Refining a nanobody against a DUF951 protein

Our target is a small protein containing DUF951, a domain of unknown function. The site is a stretch of beta strand with a neighbouring loop, offering exposed backbone, hydrophobic side chains and several positive charges.

The target sequence is: MIPKFEVGDVVEMKKRHPCGGWEWEVLRTGVDFRLRCRTCGRVILLPRPQFLKGVKRIVGAPGKGDGLLS

The starting nanobody is: QVQLQESGGGLVQAGGSLRLSCTVSGRTVSDYALGWFRQAAGKGREFVAAMSADGIYTYHTDSVKGRFTISKDSAKNTMYLQMNSLKPEDTAVYYCAHNRYFYDEVRESDVDNWGQGTQVTVSS

Here is the predicted structure of the unmutated complex.
């Protein structure tokens, strides 16, 4: 089962970015993903198949604990 | 190993057109971000255009917007740069470039592999 990814999620990628970081904030989802490296701030666009091959886990999911508003 | 081979350069009169090709070997053209840089005599290598691995997203440096178009043909494993309305200022060695990632702003230091370059000369 493929996890559902949402904007604001933080993911750990299998390979390090050349800056040495491997955690990325998801800025956009869909047929491709826009990701910001949490270490250096560089932004990439990664097609969904390549993203899914490279993602190791979701390590943070902001907004999940905010159910008090309902 | 990714290897890049440019072709299509030459001499052209101002206002003319050329189409550059970059044949990719060792990997498919759809696996990586691709782009073009150029280097005029006595100057540094400057960014021209970039394209995402899926070919959906492209961007061009301001001086070539509306005149140059980056594209690809995945069946031929080839990237193109269509250059229209050429000016003498476009005279340079043009390099195809390969990056693992499609950055929102490509820098020379981001490039993983370069082609050998093809000379474009625009006469007035």
């Amino acid at each position: 089962m493929i996890p559902k990814f949402e904007v604001g999620d933080v993911v750990e990628m299998k390979k390090r970015h050349p800056c040495g970081g491997w955690e990325w904030e998801v800025l956009r989802t869909g047929v491709d993903f826009r990701l910001r490296c949490r270490t250096c701030g560089r932004v990439i666009l990664l097609p969904r198949p390549q993203f899914l091959k490279g993602v190791k886990r979701i390590v943070g999911a902001p907004g999940k604990g905010d159910g008090l508003l309902s | 190993q990714v290897q890049l081979q440019e072709s299509g350069g030459g001499l052209v009169q101002a206002g003319g057109s050329l189409r550059l090709s970059c044949t990719v070997s060792g990997r498919t053209v759809s696996d990586y971000a691709l782009g073009w840089f150029r280097q005029a005599a006595g100057k540094g290598r400057e960014f021209v255009a970039a394209m995402s691995a899926d070919g959906i997203y492209t961007y061009h440096t301001d001086s070539v917007k509306g005149r140059f178009t980056i594209s690809k043909d995945s069946a031929k494993n080839t990237m193109y740069l269509q250059m229209n309305s050429l000016k003498p200022e476009d005279t340079a060695v043009y390099y195809c470039a390969h990056n693992r990632y499609f950055y929102d702003e490509v820098r020379e230091s981001d490039v993983d592999n370069w082609g050998q370059g093809t000379q474009v000369t625009v006469s007035s």

Residues are numbered sequentially along each chain, with no antibody numbering scheme. Every structure and binding outcome here comes from computation, and none has been measured.

At the start, the binder's CDR3 loop lies along the target strand from Arg42 to Leu45, while CDR2 sits near the target's Asp32 and Pro47. Each trial alters the best design so far, which we call the reference, and is compared with it.

Were the binder to take on Arg100 to Ala and Asp110 to Leu, both in CDR3, the predicted result would be a loss of binding. In the reference, Arg100 sits near the target's like-charged Lys15, and Asp110 forms a salt bridge with the target's Arg42. The variant has no reliable pose. Losing the bridge may outweigh any relief from repulsion, but we cannot separate the two changes.

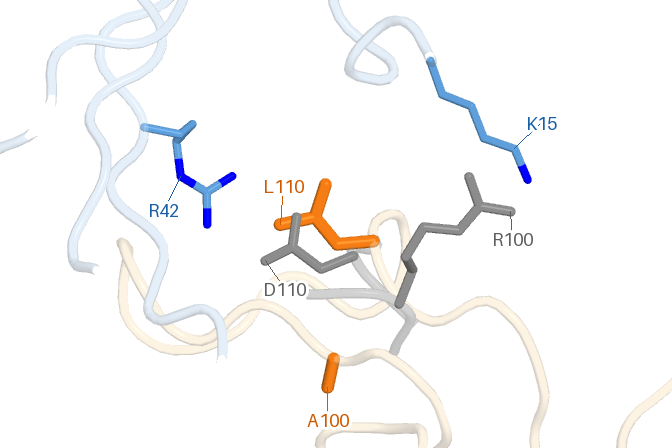
Arg100 to Ala and Asp110 to Leu are laid onto the earlier pose near target Lys15 and Arg42, with old side chains gray, new ones orange and target residues blue. Only one of the repeated predictions is pictured each time, with dashes for its possible hydrogen bonds; the description keeps to bonds found in a majority of the models.

What Asp104 to Phe and Arg107 to Asp produce in CDR3 is weaker predicted binding. Asp104 normally rests against the target's Val43, with a hydrogen bond between their backbones, and Arg107 lies against the target's Arg42. An acid beside that arginine sounds attractive, yet the variant cannot be placed with confidence, and either change could be responsible.

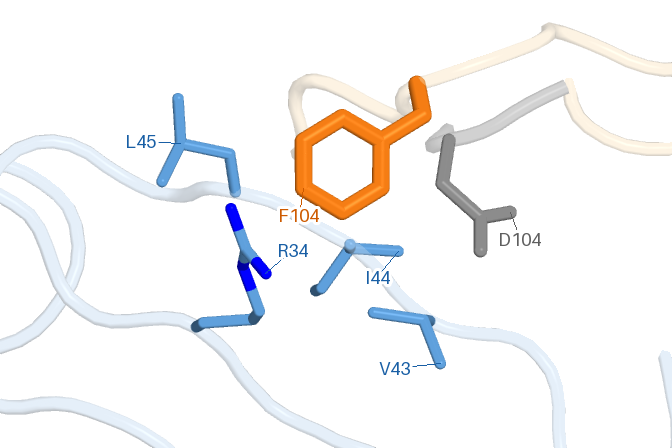
Asp104 to Phe is shown with target Arg34, Val43, Ile44 and Leu45.

If Phe102 to Val is introduced in CDR3, the computed verdict for binding is impairment. Phe102 packs against the target's Leu45 and pairs with its backbone, and with valine no dependable pose emerges. Valine could make the same backbone bond, so we infer that the larger ring matters, perhaps by covering the leucine.

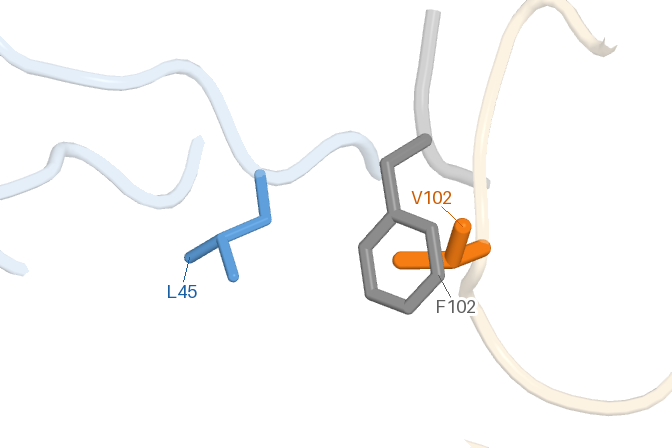
Phe102 to Val is laid onto the earlier pose beside target Leu45.

Were the binder to take on Asp54 to Tyr in CDR2 and Asp104 to Ile, we would expect weaker binding. Asp54 touches the target's Pro47 and lies near its like-charged Asp32. Tyrosine removes that charge, and isoleucine might seem a natural partner for the target's Val43, but the pose becomes uncertain, leaving no new contacts to judge.

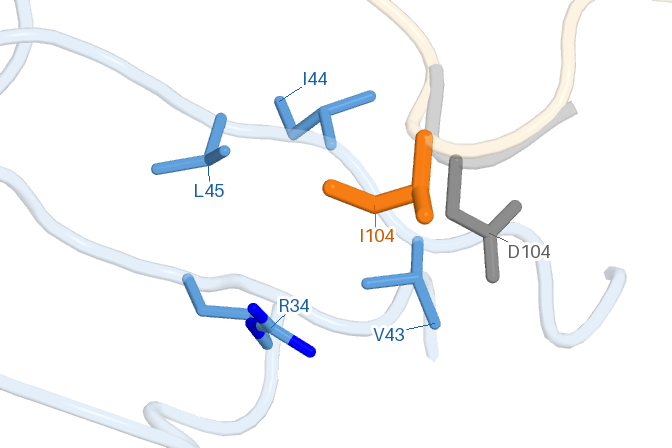
Asp104 to Ile is shown with target Arg34, Val43, Ile44 and Leu45.

What Ala33 to Thr in CDR1 and Asp104 to Phe produce is a drop in predicted binding. Ala33 has no consistent contact with the target, and again the variant lacks a trustworthy pose. Suspicion grows that a hydrophobic residue is unwelcome at 104, though each such substitution has come with another change. Our reference is still the starting design.

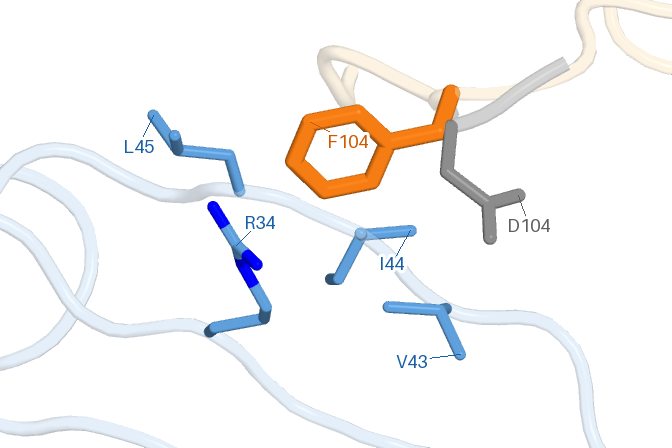
Asp104 to Phe appears beside target Arg34, Val43, Ile44 and Leu45.

If Tyr57 to Met in CDR2 and Arg100 to Gln are introduced, the computed verdict is a large improvement. Tyr57 had hydrogen-bonded to the target's Arg28 and Asp32 and packed against Asp32 and Leu45. Methionine gives up those bonds and lies on Leu45 and Pro47, a patch that suits a flexible, nonpolar chain. Gln100 removes the positive charge near the target's Lys15, forms a backbone hydrogen bond with it and touches Pro18.

Elsewhere, the binder's Asp104 gains a salt bridge with the target's Arg34. The credit belongs to the pair of changes, and both go into the new reference.

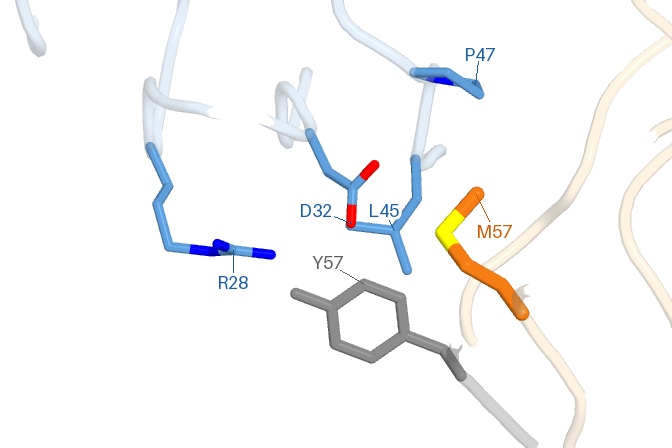
Tyr57 to Met is shown with target Arg28, Asp32, Leu45 and Pro47.

Were the binder to take on Tyr101 to Trp and Tyr103 to Phe, both in CDR3, the predicted result would be a large loss of binding. Tyr101 hydrogen-bonds to the backbone of the target's Lys15 and packs against Lys15, His17 and Ile44. Tyr103 hydrogen-bonds to the target's His17 and lies against His17, Arg42 and Ile44. No reliable pose remains. Tryptophan may be too bulky, or the hydroxyl at 103 may be needed.

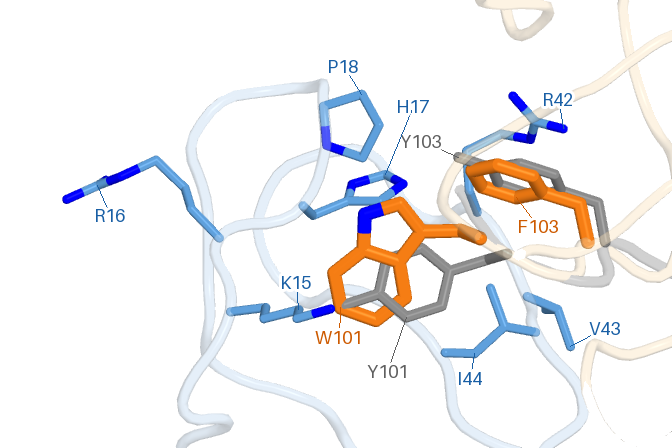
Tyr101 to Trp and Tyr103 to Phe are shown with target Lys15 through Pro18 and Arg42 through Ile44.

What Asp54 to Glu and, in CDR3, Asn99 to Leu produce is tighter predicted binding. Either acid at 54 only grazes the target's Pro47, and neither residue at 99 makes steady contact. The binder's Asp31 does gain packing against the target's Leu46, so the loops may settle differently, but the changed residues' own contacts do not explain the gain. We carry both forward in the reference.

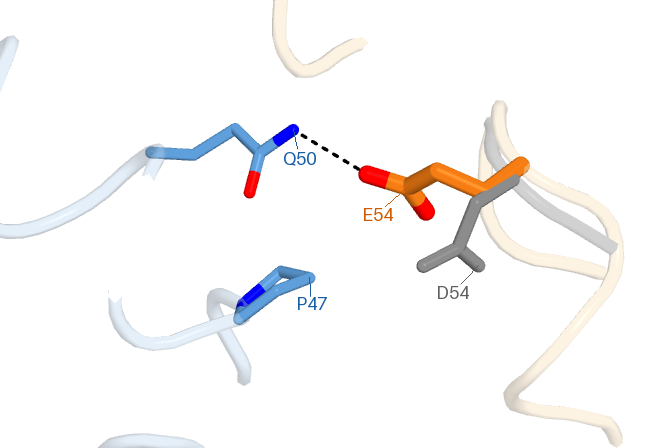
Asp54 to Glu is shown with target Pro47 and Gln50.

If Asp104 to Lys is introduced, the computed verdict is severe impairment. Asp104 now packs against the target's Arg34 and Val43, forming a salt bridge with the first and a backbone bond with the second. With lysine, the binder cannot be confidently placed. This change comes alone, and the likely explanation is that attraction to Arg34 has become repulsion.

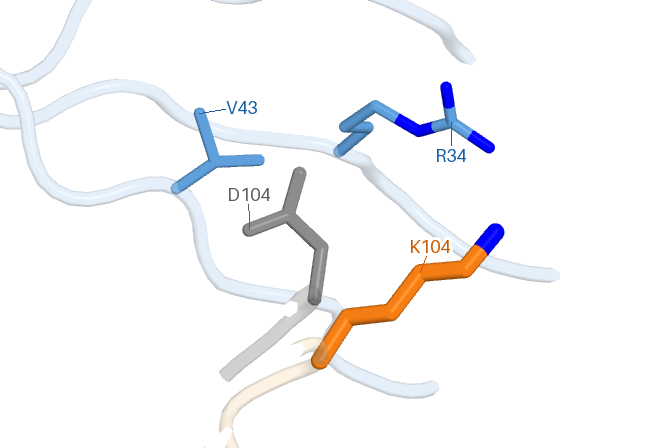
Asp104 to Lys is shown with target Arg34 and Val43.

Were the binder to take on Ser30 to Asp in CDR1 and Tyr101 to Ile, we would expect much weaker binding. Ser30 had a backbone hydrogen bond with the target's Lys15, whereas aspartate makes no lasting contact. Ile101 touches the target's Pro18 and Ile44 but lets go of Lys15 and His17. The binder's Gln100 also loses its bond to Lys15, and its Asp31 leaves the target's Leu46 and Gln50. Together, the changes appear to loosen the hold around Lys15.

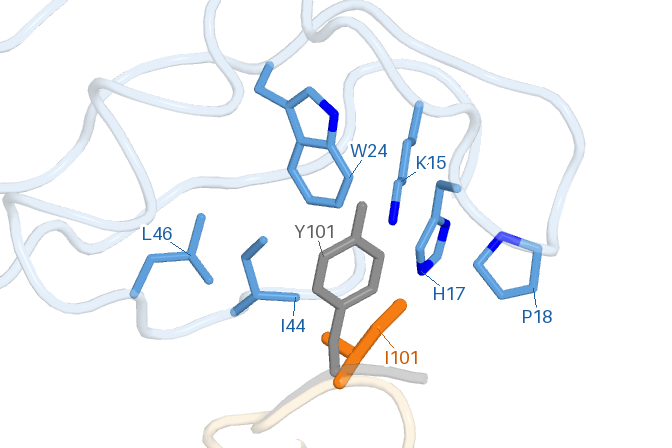
Tyr101 to Ile is shown with target Lys15, His17, Pro18, Trp24, Ile44 and Leu46.

What Arg107 to Asp produces on its own is far weaker predicted binding. Arg107 packs against the target's Arg42 despite their matching charges, and reversing the charge leaves no credible pose. Arginines can stack against each other, so perhaps that contact, or a role in shaping the loop, outweighs the repulsion.

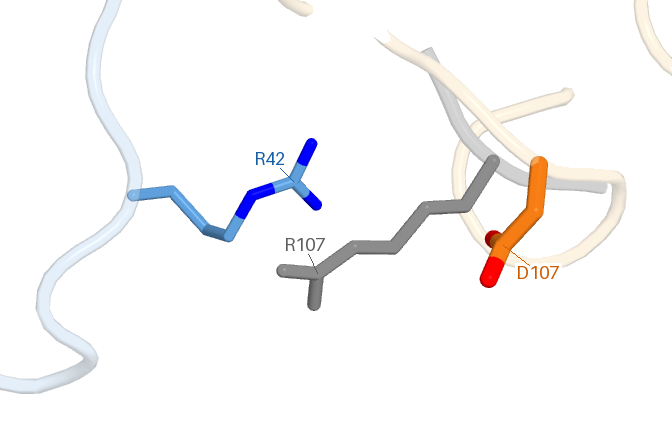
Arg107 to Asp is laid onto the earlier pose beside target Arg42.

If Arg107 to Gln is introduced, the computed verdict is impairment, though less than with aspartate. Glutamine still packs against the target's Arg42 and removes the like charge, so the contacts do not account for the loss. Both substitutions suggest that arginine contributes something a simple reading of charges misses.

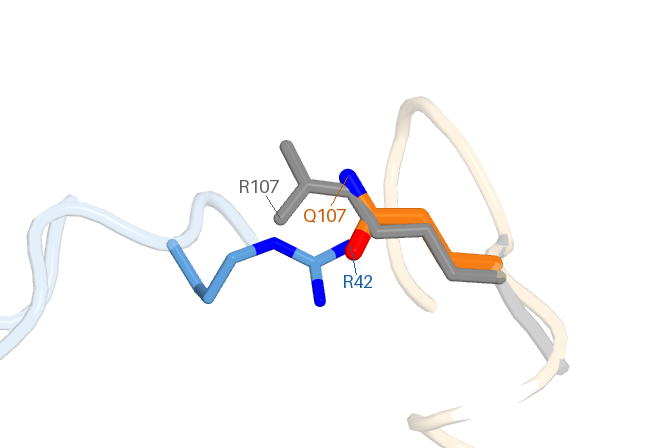
Arg107 to Gln is shown with target Arg42.

Were the binder to take on Tyr101 to His, predicted binding would be essentially unchanged. Histidine keeps the packing against the target's Lys15 and Ile44, while losing the hydrogen bond to Lys15 and the contact with His17. A smaller aromatic ring apparently suffices, and the hydrogen bond seems dispensable. The reference keeps its tyrosine.

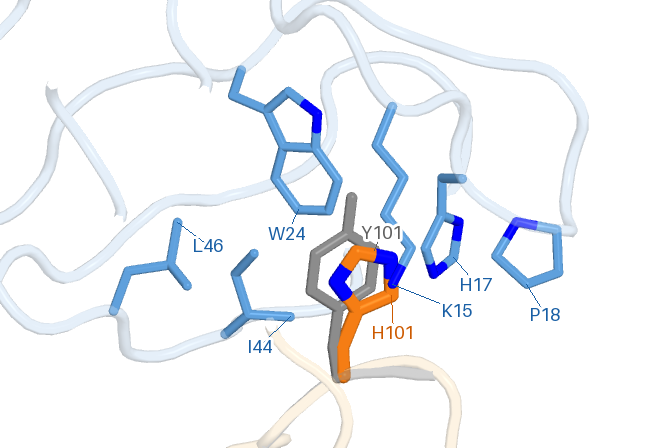
Tyr101 to His is shown with target Lys15, His17, Pro18, Trp24, Ile44 and Leu46.

What Tyr101 to Asp and Phe102 to Tyr produce is much weaker predicted binding, with no dependable pose. Aspartate replaces the ring against the target's Lys15, His17 and Ile44 with a short, charged group, while tyrosine adds a hydroxyl to the ring beside the target's Leu45. Added polarity may suit these packing surfaces poorly, though we cannot say which change matters more.

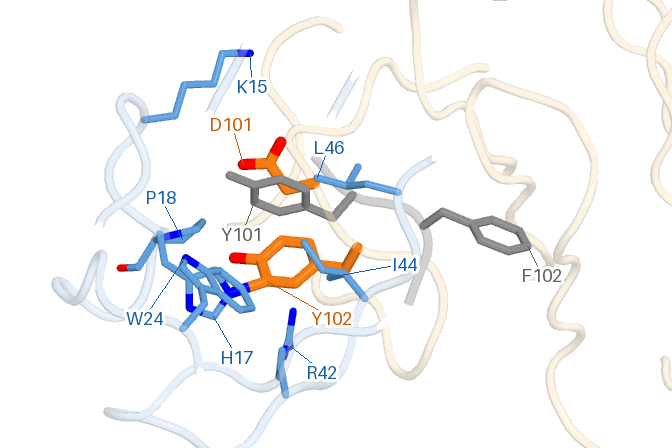
Tyr101 to Asp and Phe102 to Tyr are shown with target Lys15, His17, Pro18, Trp24, Arg42, Ile44 and Leu46.

If Tyr101 to Phe is introduced, the computed verdict is improvement. Without the hydroxyl, the hydrogen bond to the target's Lys15 goes, but the ring keeps its packing against Lys15, His17 and Ile44 and now reaches Pro18 and Trp24. The binder's Met57 also gains contact with the target's Leu46. We infer that a nonpolar ring settles more fully into this pocket, and this variant becomes the reference.

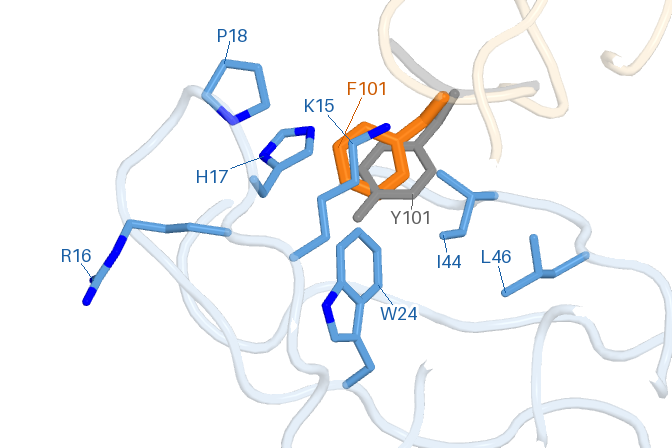
Tyr101 to Phe is shown with target Lys15 through Pro18, Trp24, Ile44 and Leu46.

Were the binder to take on Gln100 to Asn and Asp104 to Glu, the predicted result would be a large loss of binding. Locally, little moves: Asn100 keeps the bond to the target's Lys15, and Glu104 keeps the contacts with Arg34 and Val43. Elsewhere, however, the binder's Ser30 loses the target's Lys15, Asp31 loses Leu46, and Phe101 loses Trp24. Altering side-chain length at one or both positions may shift the whole fit.

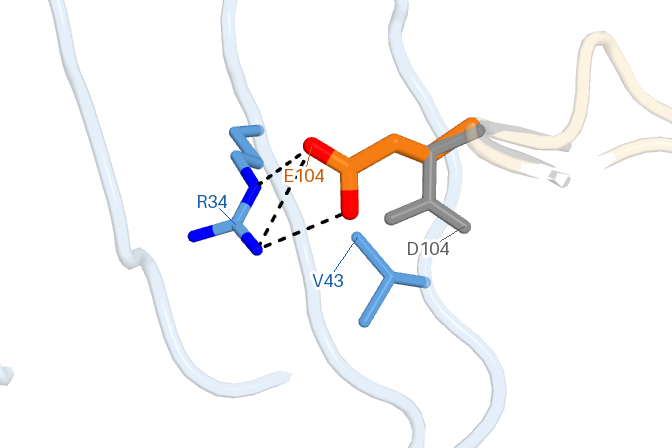
Asp104 to Glu is shown with target Arg34 and Val43.

The best design therefore carries Asp54 to Glu, Tyr57 to Met, Asn99 to Leu, Arg100 to Gln and Tyr101 to Phe. Its interface is confidently modelled, and it is predicted to bind far better than the starting nanobody.

Its sequence is: QVQLQESGGGLVQAGGSLRLSCTVSGRTVSDYALGWFRQAAGKGREFVAAMSAEGIMTYHTDSVKGRFTISKDSAKNTMYLQMNSLKPEDTAVYYCAHLQFFYDEVRESDVDNWGQGTQVTVSS

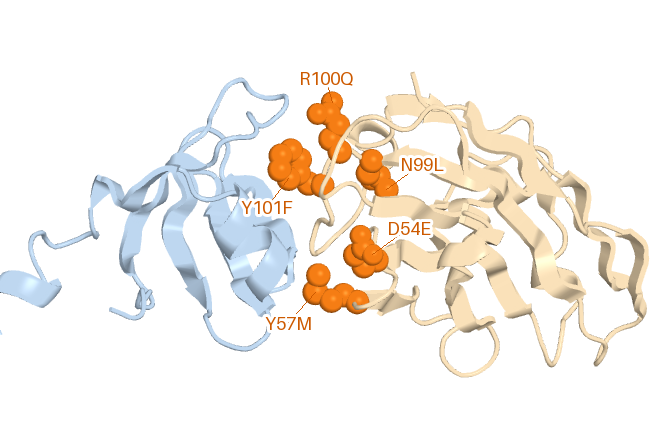
The whole final complex shows the target in pale blue, the binder in pale orange and the side chains that differ from the start as orange spheres.

So what does this target want? The predictions favor a CDR3 that pairs with the target's backbone at Val43 and Leu45 and presents a run of aromatic rings. That means phenylalanine at binder position 101 for the pocket around the target's Pro18, Trp24 and Ile44, phenylalanine at 102 over Leu45, and tyrosine retained at 103 to bond with His17. Aspartates at binder positions 104 and 110 meet the target's Arg34 and Arg42.

Around that core, the predictions favor methionine at 57 on the target's Leu45 to Pro47 patch together with neutral glutamine at 100 beside its Lys15, and, for less clear reasons, glutamate at 54 together with leucine at 99. The binder's Ser30 and Asp31 add contacts at the edge. The predictions argue against shrinking Phe102 to valine, putting a positive charge at 104 or replacing Arg107 just to remove a like charge. They also urge caution with hydrophobic residues at 104, nonaromatic ones at 101, and even conservative changes of length at 100 and 104, although those were tried only in combination.